Target, Protein yippee-like (from the 50 kb inversion clade): MDPPATYRCRNCQTPIAYRDELLSKSYMVVVDPFGIQAKTGQAFLFSDARNIVFGQKQETNLITGVYTIASIFCSNCGEELGWKYLQASEARQKFKEGKFILELSKISKHF

Starting antibody Fv, numbered sequentially along each chain: VH: EVQLQESGPSLVKPSQTLSLTCSVTGVSITSHVWNWIRKFPGNKFEYMGYIARNGGTNYNPSLKSRISFTRDTSKNQFYLKLNSVTTEDTATYYCAIENMDIWGAGTTVTVSS VL: DVVMTQSPVSLPVSLGDQASISCRSSQSLLTLLGRNKLHWFLQKPGQSPKLLIYKASNRFSGVPDRFSGSGSGTDFTFKISRVEAEDLGVYFCFQNYDYPKTFGGGTKLEIK

Every structure and binding outcome here comes from a computed prediction, and none was measured.

Design 1 combined heavy E98Q + light L33A. Computed binding went up sharply, and this became the incumbent. In CDR-L1, light L33 had packed against target I69 and W83. The alanine kept the W83 contact, and its backbone formed a hydrogen bond to target Q58, so a smaller side chain may have let the loop settle closer. Heavy position 98 lost its negative charge but only grazed the target before and after. Neither mutation could be credited alone.

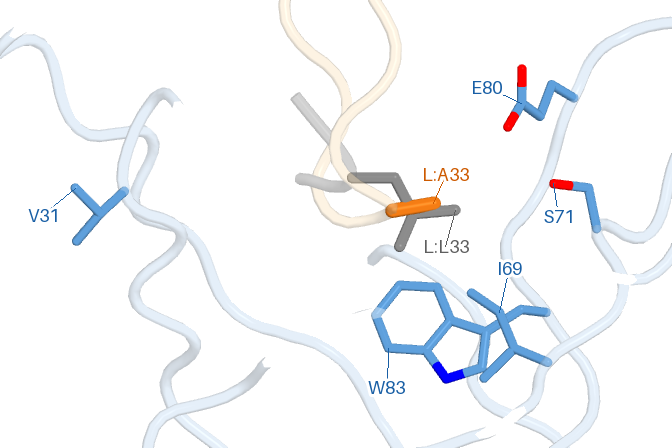
Light L33A near target I69 and W83, with the old side chain in gray, the new one in orange and target residues in blue. In every panel, a dashed line is a polar contact in that particular model; the text counts only contacts that most of the models share.

Design 2, heavy Y50F + light G34W + light K37R, was predicted to impair binding severely. Heavy Y50 had rested on target C77, light G34 had brushed target V30, and light K37 had formed a salt bridge with target E80. The variant had no reliable pose, so the cause was unclear, though tryptophan in place of glycine could plausibly have crowded the loop. The incumbent stayed.

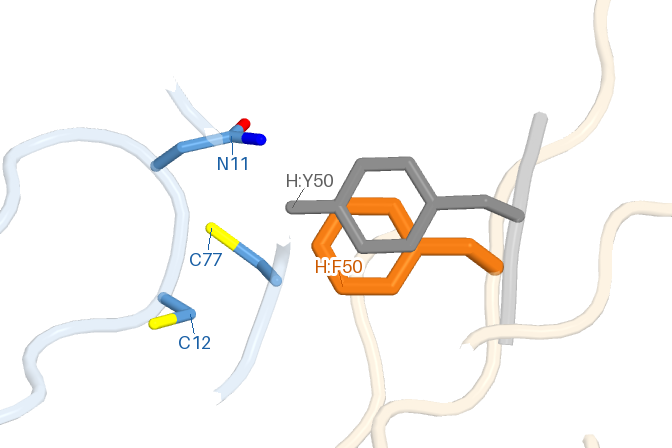
Heavy Y50F beside target N11, C12 and C77.

With heavy N58G + light L30M + light Y97R in design 3, computed binding fell steeply, and the mutations were dropped. Heavy G58 lost the asparagine's hydrogen bond to the backbone of target N11, although heavy Y50 picked up contacts with that residue. Light M30 packed on target K39 as leucine had. Light R97 gave up the tyrosine's hydrogen bond to K39 and formed a salt bridge with target E103, but its positive charge lay close to target K39 and K106. That repulsion may have offset the new pairing.

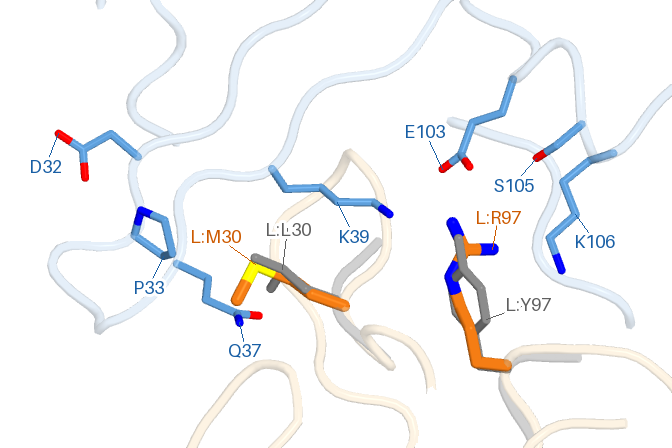
Light Y97R and L30M near target K39, E103 and K106.

Design 4 carried light L32I + light A33G. Computed binding went far down, leaving the incumbent in place. Light L32 had nestled among target M28, K39, T40, G41, W83 and E103, while light A33 had touched W83. No dependable pose emerged. Isoleucine branches nearer the backbone than leucine and may have fitted that site poorly, or glycine may have loosened the loop.

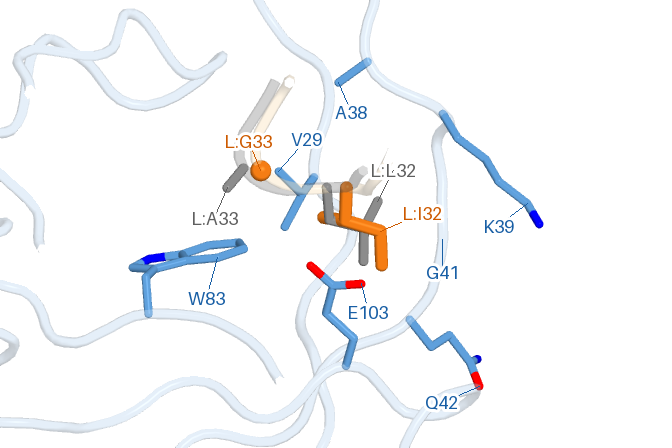
Light L32I and A33G near target K39, G41, W83 and E103.

Design 5 made the single mutation heavy T57A, which was predicted to improve binding and gave a new incumbent. Neither threonine nor alanine at this CDR-H2 position held a lasting contact with the target, so the contacts did not explain the gain.

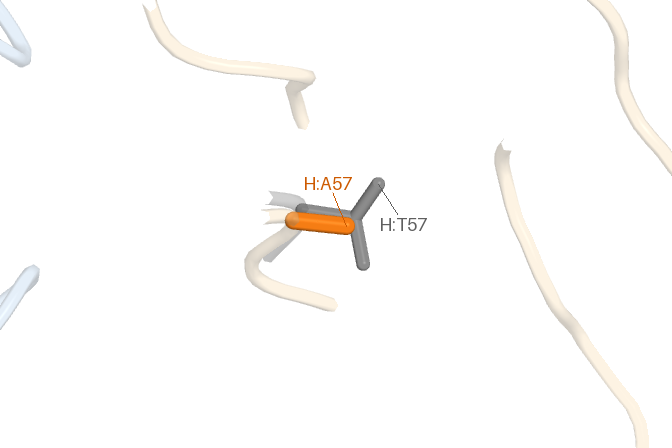
Heavy T57A, with no target residue close enough to be drawn.

Heavy Y50W + light L32M, design 6, lowered computed binding greatly and was set aside. The mutations replaced the ring lying on target C77 with a larger one, and the branched leucine by target M28 and W83 with a flexible, unbranched chain. Both kept their broad chemical character, hinting that shape mattered at one site or both, but the pose was too uncertain to tell.

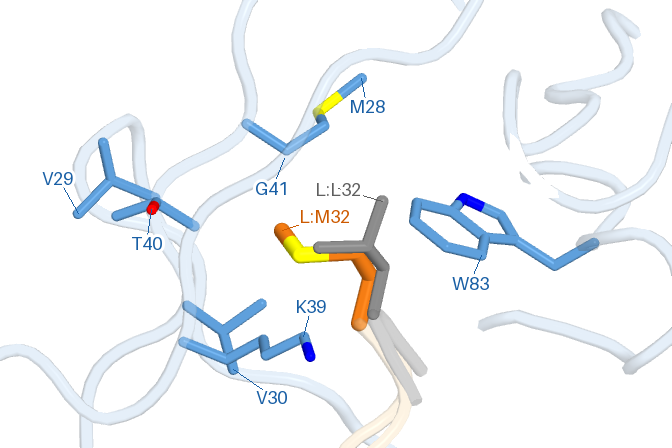
Light L32M near target M28, G41 and W83, with the variant laid onto the earlier design's pose.

In design 7, heavy Q98F + light L30Y was predicted to impair binding badly. Heavy F98 packed on target G78, which glutamine had only skimmed. Light Y30 reached target V31 and still touched K39, but lost the leucine's contact with target A38 and its backbone hydrogen bond to K39. Light L32 lost its hold on target M28 and its backbone bond to E103, while light Y97 lost its backbone bond to target K106. Light K37 also came near that like-charged lysine. The added bulk appeared to have shifted the light chain, and the incumbent stood.

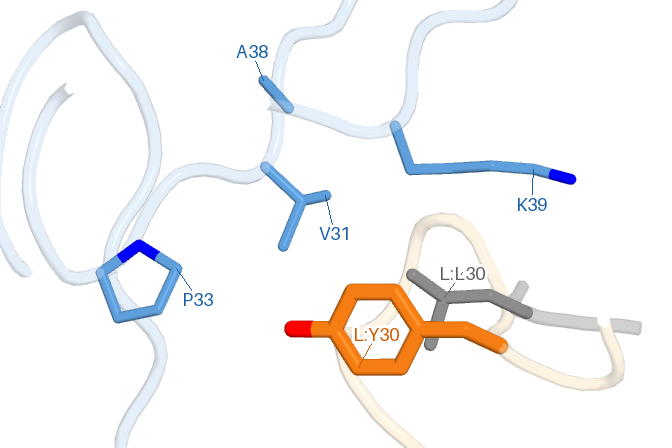
Light L30Y near target V31, A38 and K39.

Design 8 paired light K37R + light Y99L, and computed binding went down. Light R37 preserved the salt bridge to target E80, and light L99 packed against target N11, which tyrosine had scarcely reached. These contacts offered no clear reason for the decline. Neither mutation was kept.

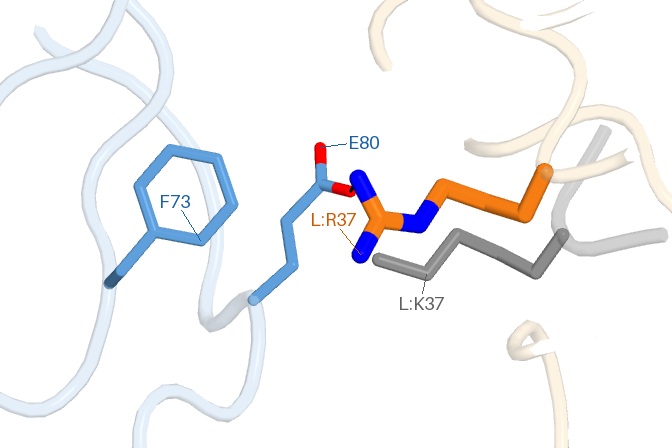
Light K37R beside target F73 and E80.

Heavy N54G, alone in design 9, sent computed binding sharply down and was discarded. Glycine retained the backbone hydrogen bond to target N76 but had no side chain to pack against it. Elsewhere, a salt bridge between light D98 and target R10 disappeared. The asparagine probably helped seat CDR-H2 in a way that the backbone bond alone could not.

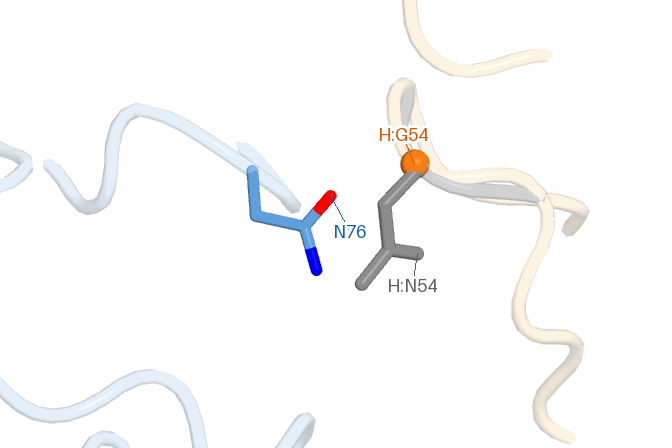
Heavy N54G beside target N76.

For design 10, heavy V33L + light L30V + light Y99R, the prediction was a large impairment of binding. Heavy V33 had packed on target C77, light L30 had lain against target A38 and K39, and light Y99 had lightly touched target N11. Resizing two packing side chains may have spoiled the fit, but without a trustworthy pose this remained a guess. The incumbent was unchanged.

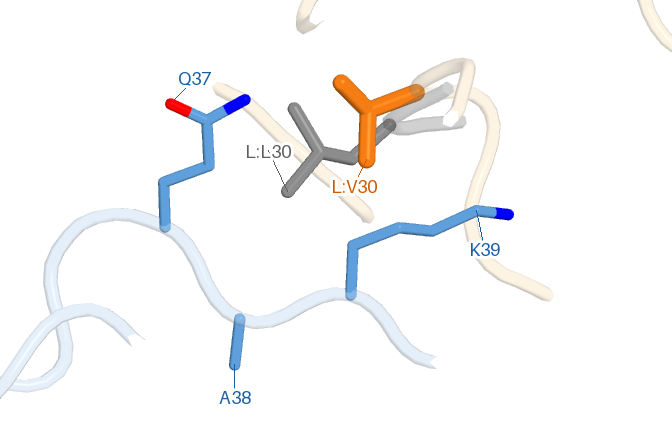
Light L30V near target Q37, A38 and K39.

Design 11 introduced heavy H32R + light Y97F + light Y99E. Computed binding went up, and all three mutations entered the incumbent. Heavy position 32 had no stable target contact with either residue. Light F97 kept the backbone hydrogen bond to target K106, which suggested that the tyrosine hydroxyl was dispensable. Light E99 exchanged a faint touch on target N11 for a place near the like-charged target E79, normally a liability. The contacts left the improvement unexplained.

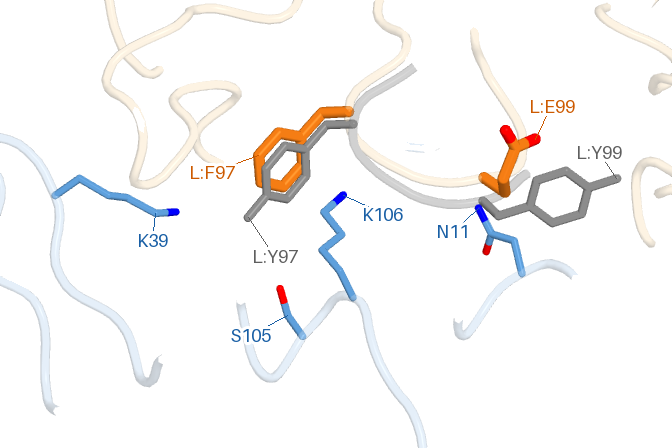
Light Y97F and Y99E near target N11, K39 and K106.

Design 12 changed only light R35K and was predicted to impair binding, so arginine stayed. Lysine maintained the salt bridge to target E80 and the hydrogen bond to target S71, and added packing on E80, but lost the bond to target Q58. Light L30 and L32 also slipped off target A38 and M28, respectively. Arginine's broad guanidinium group can reach several partners at once, which likely braced the loop better than charge alone.

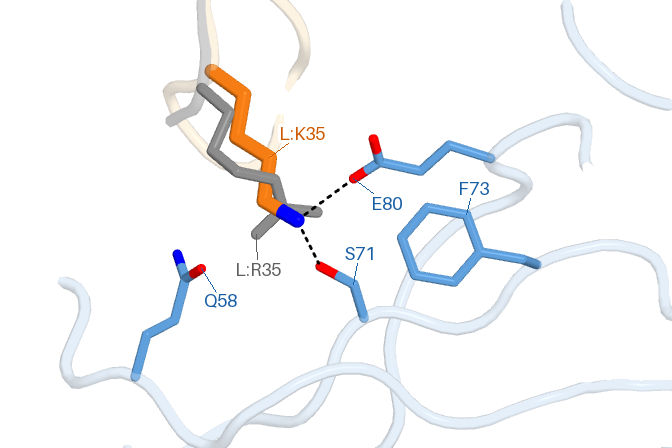
Light R35K among target Q58, S71 and E80.

Light L32G + light G34F + light D98E made up design 13, whose computed binding dropped far below the incumbent's. It was not kept, and its pose could not be placed reliably. Light G34 and D98 had held no persistent target contacts, whereas removing the light L32 side chain took away extensive packing around target M28 and W83. That loss was a plausible cause, as was the new bulk at light position 34.

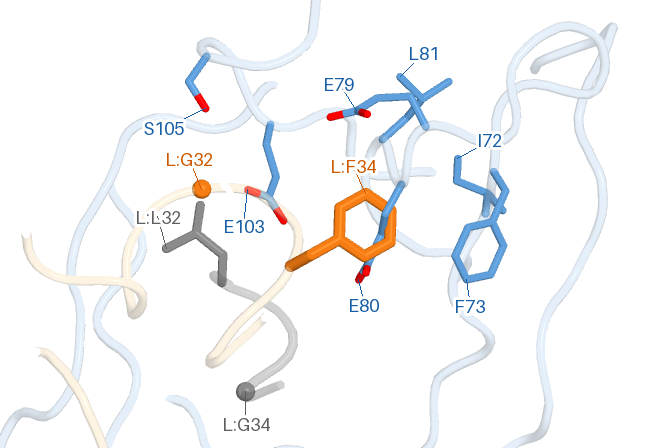
Light L32G and G34F with target residues including E80 and E103, the variant laid onto the earlier design's pose.

Design 14, heavy A52P + light A33M + light F97S, brought a steep fall in computed binding. Heavy P52 packed on target N76 and C77 just as alanine had. Light M33 packed against target T60, I69 and W83 but lost the backbone hydrogen bonds to target Q58 and T60, consistent with a long side chain holding the loop away. Light S97 lost the backbone bond to target K106, and light L30 left target A38. The incumbent held.

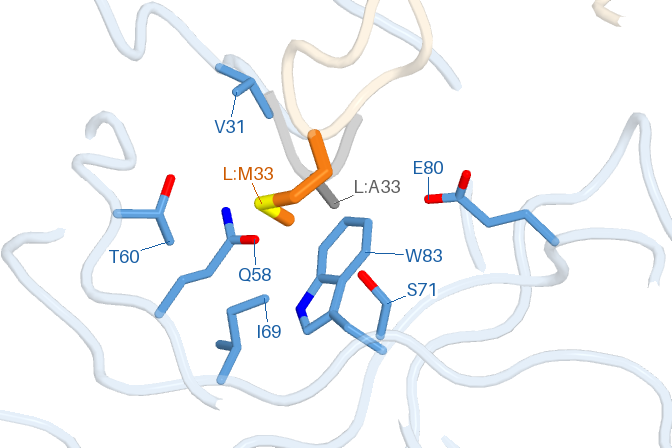
Light A33M near target Q58, T60, I69 and W83.

Design 15 combined heavy Y50F + light L32A + light G34Q and was predicted to impair binding greatly, so it too was dropped. It removed the hydroxyl from the ring on target C77, shortened the leucine by target W83 and added a side chain where glycine had none. With no credible pose, their effects could not be separated.

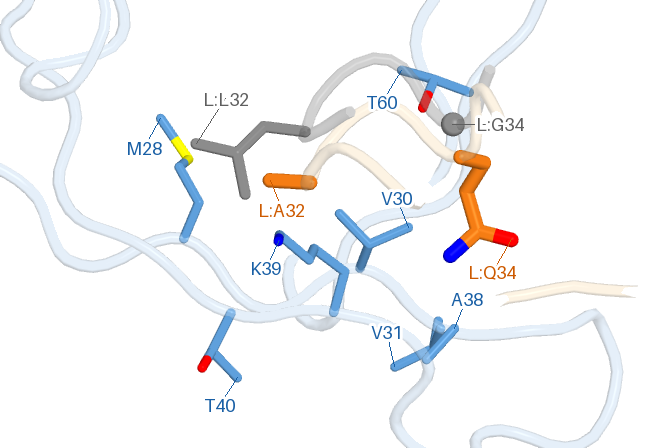
Light L32A and G34Q near target M28, V30 and K39, with the variant laid onto the earlier design's pose.

The best overall was design 11, with a confidently modelled interface and computed binding far above the start. It carried heavy H32R + T57A + E98Q and light L33A + Y97F + Y99E.

Final sequence: VH: EVQLQESGPSLVKPSQTLSLTCSVTGVSITSRVWNWIRKFPGNKFEYMGYIARNGGANYNPSLKSRISFTRDTSKNQFYLKLNSVTTEDTATYYCAIQNMDIWGAGTTVTVSS VL: DVVMTQSPVSLPVSLGDQASISCRSSQSLLTLAGRNKLHWFLQKPGQSPKLLIYKASNRFSGVPDRFSGSGSGTDFTFKISRVEAEDLGVYFCFQNFDEPKTFGGGTKLEIK

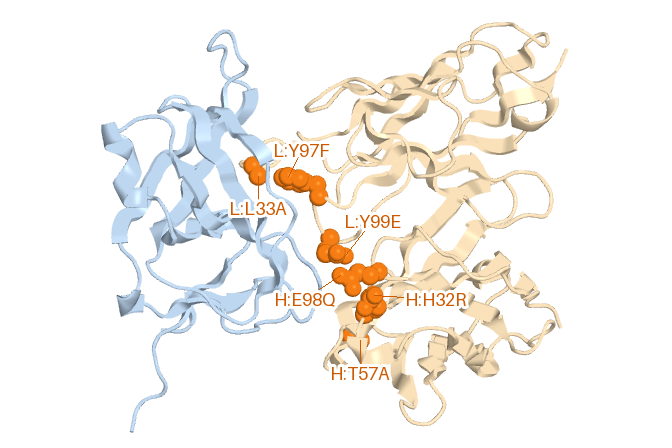
The final complex, with the target in pale blue, the binder in pale orange and side chains that differ from the start as orange spheres.

Against this target, the predictions favored a close-fitting CDR-L1 on the target's strands: leucine at light 30 against target A38 and K39, leucine at light 32 by target M28 and W83, and a small alanine at light 33 with its backbone bonded to target Q58 and T60. They favored positive charge toward target E80, from lysine at light 37 and arginine at light 35, which also bonded to target Q58 and S71. On the target loop from S75 to C77, heavy V33, Y50 and A52 supplied packing, while heavy R53 and N54 added hydrogen bonds. An uncharged aromatic residue suited light 97, beside target K106. Alanine was favored at heavy 57 for reasons the contacts did not show.

The clearest things to avoid, each isolated by a single mutation, were glycine at heavy 54 and lysine at light 35. Replacing light L30, L32 or G34, or heavy Y50, always accompanied a large predicted loss, as did arginine or serine at light 97, though these were only tried alongside other mutations.